# A helical minibinder against an N-acetylglucosaminyl transferase

The starting design is a 72-residue, three-helix minibinder that lays its first helix across a largely helical surface of an N-acetylglucosaminyl transferase from Flavobacteriales.

Target sequence: MVLGGSLGARRINQLIEKELDFLLSQNIQIIWQCGKLYFDEYKKFDSINHPASITHHPSPKVTVLAFIDRMDLVYAAADIVISRSGASSVSELCIVGKPTIFIPSPNVAEDHQTKNAKAISDKSGAILIKESELENQFEAVFSDLISNESKQSELSQNIKKLALPNATKDIVEEIVKLIK

Starting design: SERMREIRARLSLRRNMRRLIAEAKKEPDKDRRRRIVDEMIRHLREFARIMKGADYEAINKLIDLIRRKFLQ

The two are predicted to dock like this:
Amino acid sequence: MVLGGSLGARRINQLIEKELDFLLSQNIQIIWQCGKLYFDEYKKFDSINHPASITHHPSPKVTVLAFIDRMDLVYAAADIVISRSGASSVSELCIVGKPTIFIPSPNVAEDHQTKNAKAISDKSGAILIKESELENQFEAVFSDLISNESKQSELSQNIKKLALPNATKDIVEEIVKLIK
Amino acid sequence: SERMREIRARLSLRRNMRRLIAEAKKEPDKDRRRRIVDEMIRHLREFARIMKGADYEAINKLIDLIRRKFLQ
């Protein structure tokens, strides 16, 4: 069984909506963190809130959440993660060690998200898909990943190797910014 | 597992520090602000004990910065 999760971002929400039938056809369950700003738009896809099955697949489940209080439980449940590549997300996923597709936000200063994701993907620790390439690449990349346990294991092992020593530095820097 | 314990510690630290820093910035009473800072330090030290490869020098520098910012 494969569990997928998403962190809140407008373009990721649009991707999951567009690809929802494809994703569910892969016989998976989806945990979708869409963000508070977008929750009213996407809550209709939650399996509890729709009056009929989204697909003909046996017991597919989509859980749509505005925000996740217990990200540790969600990380533990996830088999594959689709995420932005902000410093905090990268550090967390390096510790968790789950197979990850990073979709960097192009609208951040100095392209830090792309740099963060590339540092991991260059070491075979995650898959990087640019936002501009999602329409061309997402389905093939996801299908290859979900069906390939050897690749999932390789990504997991490599990303875990990158957890140290950066686990302290980034959260310390985050806290310093809060103090100012 | 050990990795899940580390993730939980990290998420807990972030959540608690956001709350406590906001409280300390709004707290005019010196004694109450010291108690808030002591709680921040406790969370930072607990985090450092749980994380593999924790940078204790960086954590101690952050503790010093917090004391300078919020205590006279």
């Amino acid at each position: 069984m494969v569990l997928g999760g998403s962190l809140g971002a407008r373009r990721i929400n649009q991707l999951i909506e567009k690809e929802l039938d494809f994703l569910l056809s892969q016989n998976i369950q989806i945990i979708w963190q869409c963000g508070k700003l977008y929750f009213d738009e996407y809550k209709k896809f939650d399996s509890i809130n729709h009056p009929a099955s989204i697909t003909h697949h046996p017991s597919p489940k989509v859980t749509v959440l505005a925000f996740i209080d217990r990200m540790d439980l969600v990380y533990a449940a996830a088999d594959i993660v689709i995420s932005r590549s902000g410093a905090s997300s990268v550090s967390e996923l390096c510790i968790v060690g789950k197979p990850t597709i990073f979709i960097p936000s192009p609208n951040v200063a100095e392209d830090h998200q792309t740099k963060n994701a590339k540092a991991i993907s260059d070491k075979s620790g995650a898959i990087l898909i640019k936002e501009s390439e999602l329409e061309n690449q997402f389905e093939a990349v996801f299908s290859d990943l979900i069906s390939n346990e050897s690749k999932q294991s390789e990504l997991s092992q490599n990303i875990k190797k990158l957890a140290l020593p950066n686990a302290t530095k980034d959260i310390v820097e985050e806290i310093v910014k809060l103090i100012k | 597992s050990e990795r899940m314990r580390e993730i939980r510690a990290r998420l807990s630290l972030r959540r608690n520090m956001r709350r406590l820093i906001a409280e300390a910035k709004k707290e005019p009473d010196k004694d109450r602000r010291r108690r808030i800072v002591d709680e921040m330090i406790r969370h930072l030290r607990e985090f450092a004990r749980i994380m593999k490869g924790a940078d204790y020098e960086a954590i101690n520098k952050l503790i010093d910065l917090i004391r300078r910012k919020f205590l006279q």

Early in that helix, binder Ile7 sits among target Tyr75, Ile95 and Val96, while nearby arginines meet target Asp72, Glu92, Asp170 and Glu174. The rest of the helix, with helices 2 and 3, covers the target's mostly hydrophobic stripe from Thr168 to Ile179. All structures and effects on binding here are computed predictions, plausible estimates rather than measurements.

1. Binder Arg18, which forms a salt bridge with target Glu174 and rests against Leu178, is mutated to Ala. Predicted binding is weaker, and the starting design stands. Alanine only grazes target Leu178, and contacts with target Asp72 and Ala167 also loosen. Losing the charge pair is a likely cause.

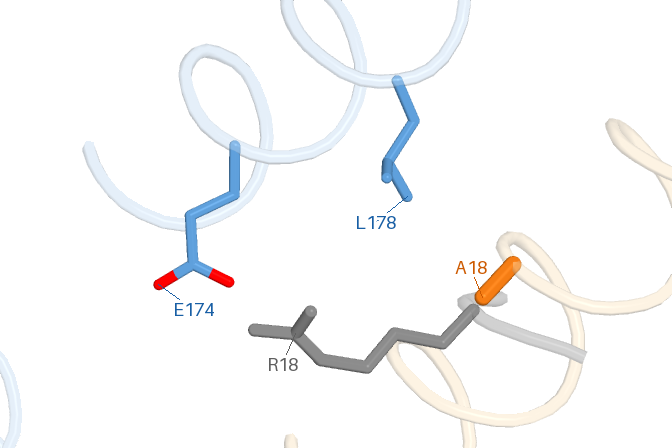
Binder Arg18 to Ala beside target Glu174 and Leu178, with the old side chain gray, the new one orange and target residues blue. The close-ups each come from a single predicted structure, whose polar contacts are dashed; the text counts only contacts that most of the models share.

2. This step combines Leu13 to Arg with Phe70 to Asp. Binder Leu13 lies against target Ile171 and Ile175, while Phe70 has no consistent partner. The predicted effect is strongly negative, and both mutations are dropped. The binder can no longer be placed reliably. A charge on that hydrophobic patch is probably costly, though either mutation could contribute.

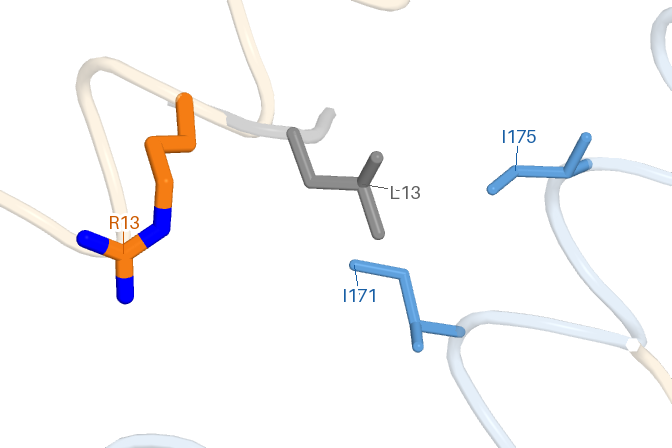
Binder Leu13 to Arg, overlaid on the earlier pose, with target Ile171 and Ile175.

3. Binder Leu13 to Tyr changes the same contact with target Ile171 and Ile175, now alone. Predicted binding is much weaker, so leucine stays. Again no dependable binding mode emerges. Tyrosine, like arginine, is longer and more polar than leucine, suggesting that this spot suits a compact aliphatic side chain.

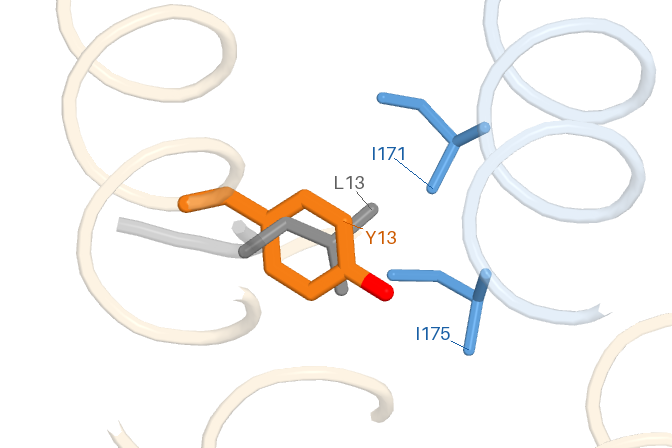
Binder Leu13 to Tyr with target Ile171 and Ile175.

4. The binder takes Glu6 to Val, Arg14 to Gly, Met17 to Trp and Ala54 to Thr. Arg14 hydrogen-bonds to target Ser88 and pairs with Glu92 and Glu174; Met17 touches target Ile175; Glu6 and Ala54 brush target Ile95 and Thr168, respectively. Predicted binding is far weaker, and the set is discarded. The binder's placement becomes uncertain. Trading arginine's polar network for a helix-destabilizing glycine is a plausible cause, but is not isolated.

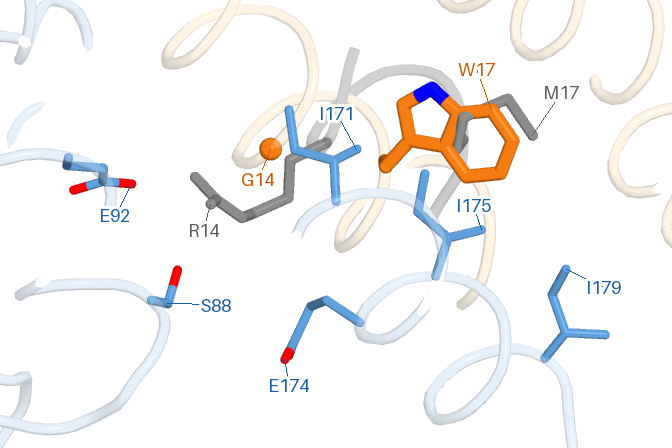
Binder Arg14 to Gly and Met17 to Trp near target Ser88, Glu92, Glu174 and Ile175.

5. Binder Gly53, a loop residue skimming target Leu164 and Thr168, becomes Asp. The predicted effect is negative, and glycine is retained. Aspartate adds a faint touch on target Pro165 and binder Phe47 reaches target Thr168, but binder Asp55 loses its backbone hydrogen bond to that threonine. The loop may need glycine's conformational freedom.

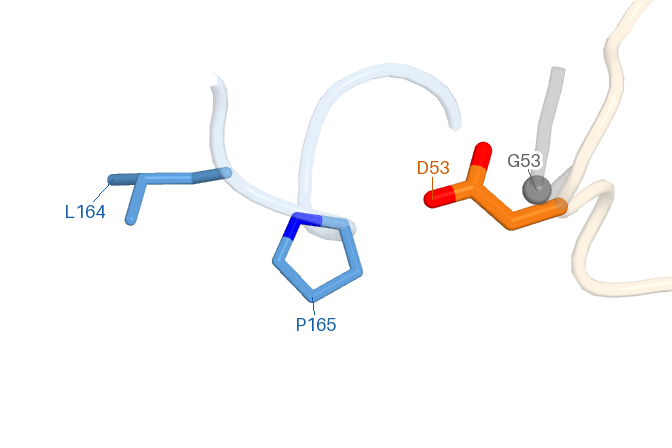
Binder Gly53 to Asp with target Leu164 and Pro165.

6. Next come Arg14 to Leu and Asn16 to Glu. Binder Arg14 links target Ser88, Glu92 and Glu174, whereas Asn16 makes no lasting contact. Predicted binding is much weaker, and neither is kept. Leucine lies against target Ile171 and Glu174, Glu16 finds no steady partner, and binder Ile7 loses part of its packing. The missing hydrogen bond and salt bridges probably matter, although Glu16 may share the blame.

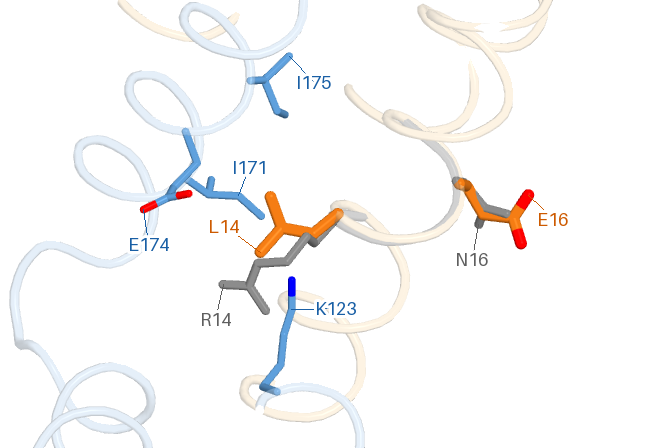
Binder Arg14 to Leu and Asn16 to Glu, with the old binder overlaid on the new pose, near target Lys123, Ile171, Glu174 and Ile175.

7. On helix 2, binder Phe47, which touches target Ile171, is mutated to Tyr. Predicted binding is stronger, making this the best design so far. The ring keeps target Ile171 and adds Thr168, although binder Ile7 and Arg10 shed some packing. The hydroxyl plausibly suits the polar edge of this hydrophobic patch.

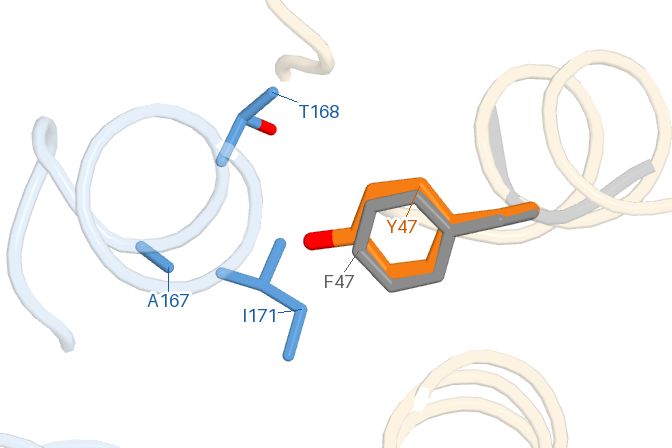
Binder Phe47 to Tyr with target Ala167, Thr168 and Ile171.

8. With Tyr47 in place, binder Arg14 to Trp replaces the side chain that bonds to target Ser88, Glu92 and Glu174 and leans on Ile171. The predicted effect is strongly negative, so arginine remains. No trustworthy pose results. A bulky, neutral ring cannot form salt bridges, which supports the idea that this acidic site needs arginine's chemistry.

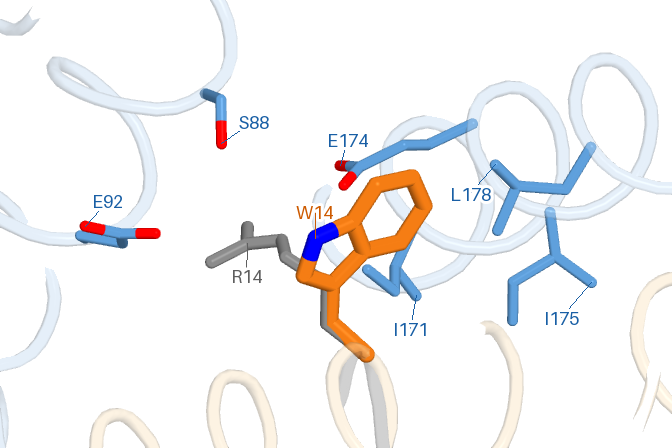
Binder Arg14 to Trp, overlaid on the earlier pose, near target Ser88, Glu92, Ile171 and Glu174.

9. This step pairs Leu11 to Tyr with Met17 to Ala. Binder Leu11 contacts target Met71 and Asp72, and Met17 contacts target Ile175. The predicted effect is positive, and both mutations are carried forward. Tyr11 keeps target Met71 and hydrogen-bonds to Glu92, Ala17 still reaches target Ile175, and binder Arg10 gains a hydrogen bond to target Ser88. The new polar bonds or an easier fit around alanine could explain the gain.

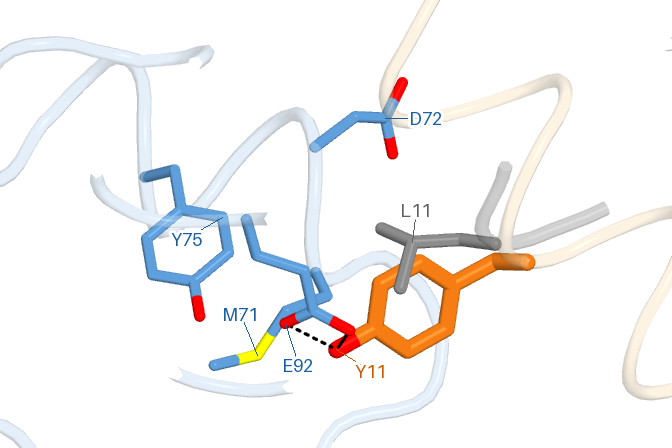
Binder Leu11 to Tyr with target Met71, Asp72, Tyr75 and Glu92.

10. Binder Ile7, nestled among target Asp72, Tyr75, Glu92, Ile95 and Val96, becomes Leu. Predicted binding is far weaker, and the mutation is rejected. Leucine loses target Ile95; binder Arg10 also loses its salt bridge to target Asp170, and binder Asp55 its hydrogen bond to target Thr168. Since the side chains are isomers, the pocket appears sensitive to shape.

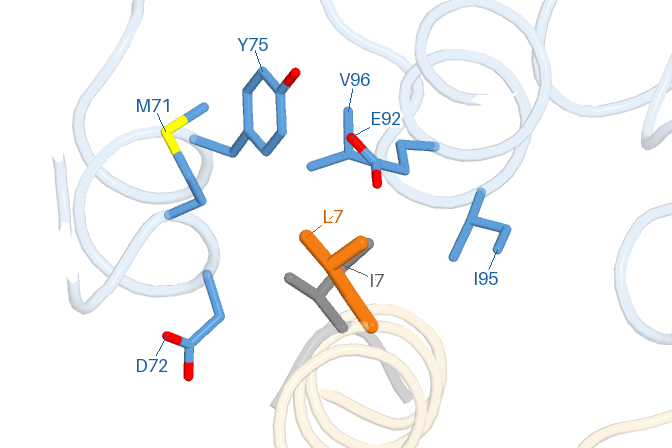
Binder Ile7 to Leu among target Asp72, Tyr75, Glu92, Ile95 and Val96.

11. The mutations are Arg8 to Leu, Arg10 to Lys, Arg14 to Lys and Asp55 to Ser. Binder Arg8 pairs with target Asp72; Arg10 bonds to target Ser88, Ala167 and Asp170; Arg14 to target Ser88, Glu92 and Glu174; and Asp55 to target Thr168. The predicted effect is large and negative, and none is adopted. The complex has no reliable arrangement. Lysine keeps the charge but perhaps cannot reproduce arginine's hydrogen bonding, though the other mutations cloud that reading.

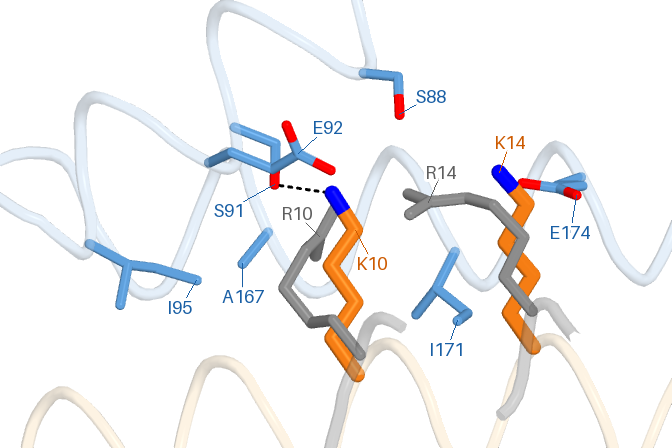
Binder Arg10 to Lys and Arg14 to Lys near target Ser88, Glu92, Ala167 and Glu174.

12. Arg10 to Gln comes with Gly53 to Tyr, Ile59 to Val and Lys69 to Gly. Binder Arg10 holds target Ser88, Ala167 and Asp170, Ile59 touches target Thr168, Lys69 touches target Ile179, and Gly53 now has no regular contact. Predicted binding is much weaker, leaving the best design so far unchanged. The pose is too uncertain to interpret. Lost charge, a constrained loop and reduced packing are all possible causes.

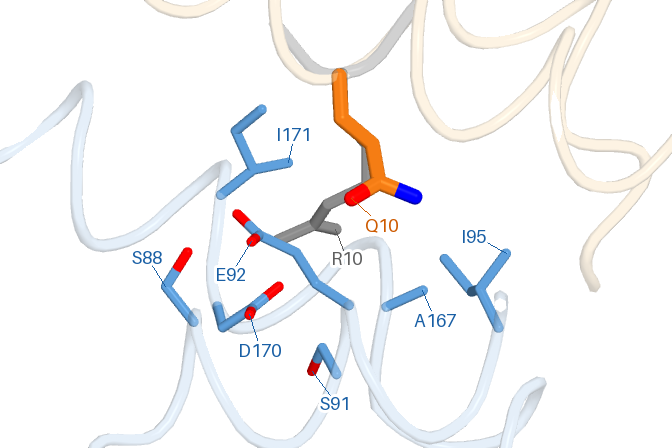
Binder Arg10 to Gln, overlaid on the earlier pose, near target Ser88, Glu92, Ala167 and Asp170.

13. Binder Arg18 to Ala returns, in a design where the arginine rests only on target Leu178. Predicted binding is essentially unchanged, and Arg18 is kept. Alanine just brushes that leucine, and binder Arg10 loses its hydrogen bond to target Ser88. Unlike in step 1, Arg18 has no salt bridge to lose, which may explain the difference.

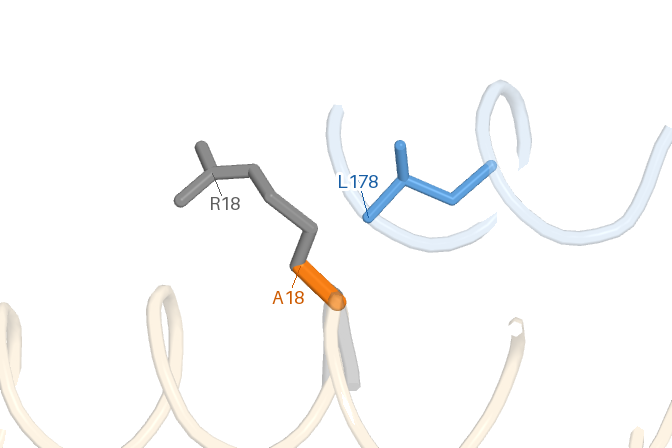
Binder Arg18 to Ala beside target Leu178.

14. Binder Ile7 to Met revisits the pocket formed by target Asp72, Tyr75, Glu92, Ile95 and Val96. The predicted effect is strongly negative, so isoleucine stays. Methionine touches the same residues, although binder Arg14 loses its hydrogen bond to target Ser88. The contacts hardly explain so large a drop; together with step 10, it suggests a preference for isoleucine's β-branched shape.

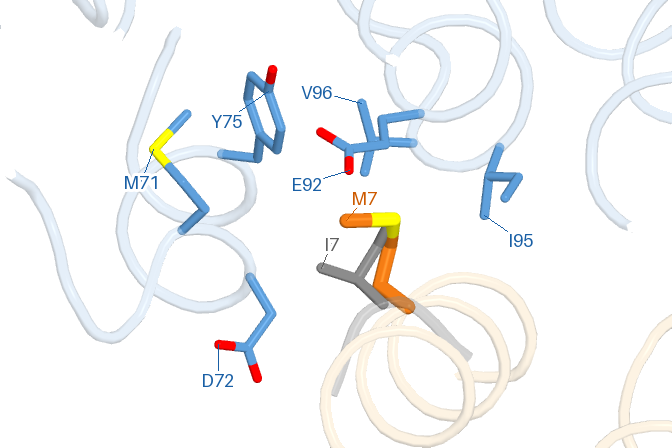
Binder Ile7 to Met among target Asp72, Tyr75, Glu92, Ile95 and Val96.

15. Binder Arg8, salt-bridged to target Asp72 and close to the like-charged target Arg70, becomes His. Predicted binding is far weaker, and arginine is retained. Histidine hydrogen-bonds to target Asp72, but the salt bridge disappears and binder Arg3 lets go of target Ile95. A shorter, mostly neutral side chain probably anchors this end of the helix less well.

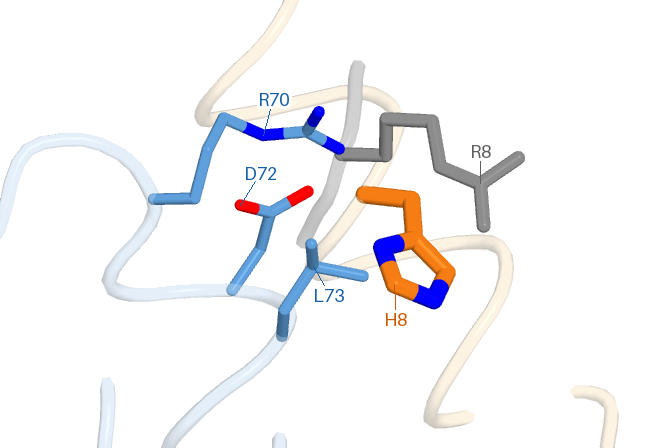
Binder Arg8 to His with target Arg70, Asp72 and Leu73.

16. This step combines Glu6 to Met, Tyr11 to Leu, Lys26 to Ala and Leu65 to Tyr. Binder Glu6 grazes target Ile95, Tyr11 contacts target Met71 and Glu92, Leu65 lies on target Val176 and Ile179, and Lys26 has no stable partner. Predicted binding is stronger, and all are kept. Met6 reaches target Leu164, Leu11 touches target Met71, Asp72 and Glu92, and Ala26 stays clear. Binder Tyr65 and Phe70 meet target Ile179, while binder Arg10 trades target Ser88 for a salt bridge with Glu174. Added hydrophobic contact may be responsible, but no single mutation can be credited. Tyr11's hydrogen bond appears dispensable here.

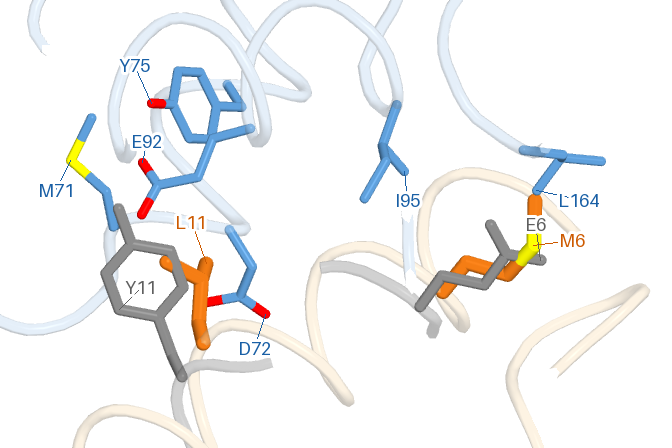
Binder Tyr11 to Leu and Glu6 to Met near target Met71, Asp72, Glu92, Ile95 and Leu164.

Step 16 gives the best design overall, with a confidently modelled interface and much stronger predicted binding than the start. It carries Glu6 to Met, Met17 to Ala, Lys26 to Ala, Phe47 to Tyr and Leu65 to Tyr, with position 11 back at leucine.

Final design: SERMRMIRARLSLRRNARRLIAEAKAEPDKDRRRRIVDEMIRHLREYARIMKGADYEAINKLIDYIRRKFLQ

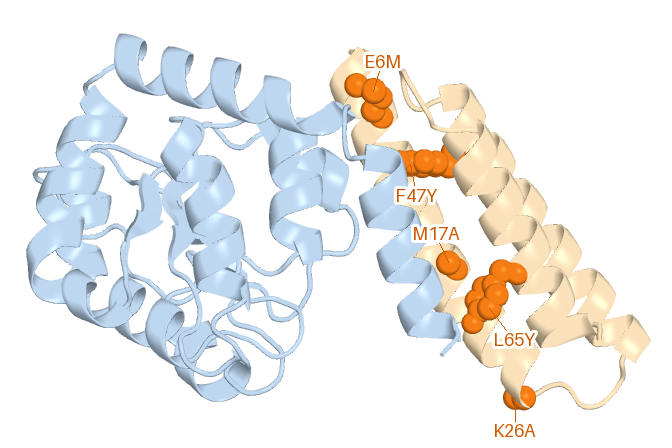
The final complex, with the target pale blue, the binder pale orange and side chains that differ from the start as orange spheres.

Against this target, the predictions favor a first helix that combines closely fitted aliphatic residues with arginines. Binder position 7 prefers isoleucine against target Tyr75, Ile95 and Val96, and position 13 prefers leucine against target Ile171 and Ile175. Binder Arg8 serves target Asp72, while Arg10 and Arg14 serve the acidic patch around target Glu92 and Glu174, although Arg10 is never mutated alone. Binder Arg18 seems to matter when it makes a salt bridge.

Around that core, the predictions favor tyrosine at binder position 47, which in the final model hydrogen-bonds to the backbone of target Ala167, and glycine at 53. They accommodate leucine or tyrosine at 11, alanine at 17, and hydrophobic cover for target Leu164 and Ile179. They argue against reshaping binder Ile7 even conservatively, putting larger polar residues at 13, placing aspartate at 53, or giving up the central arginines.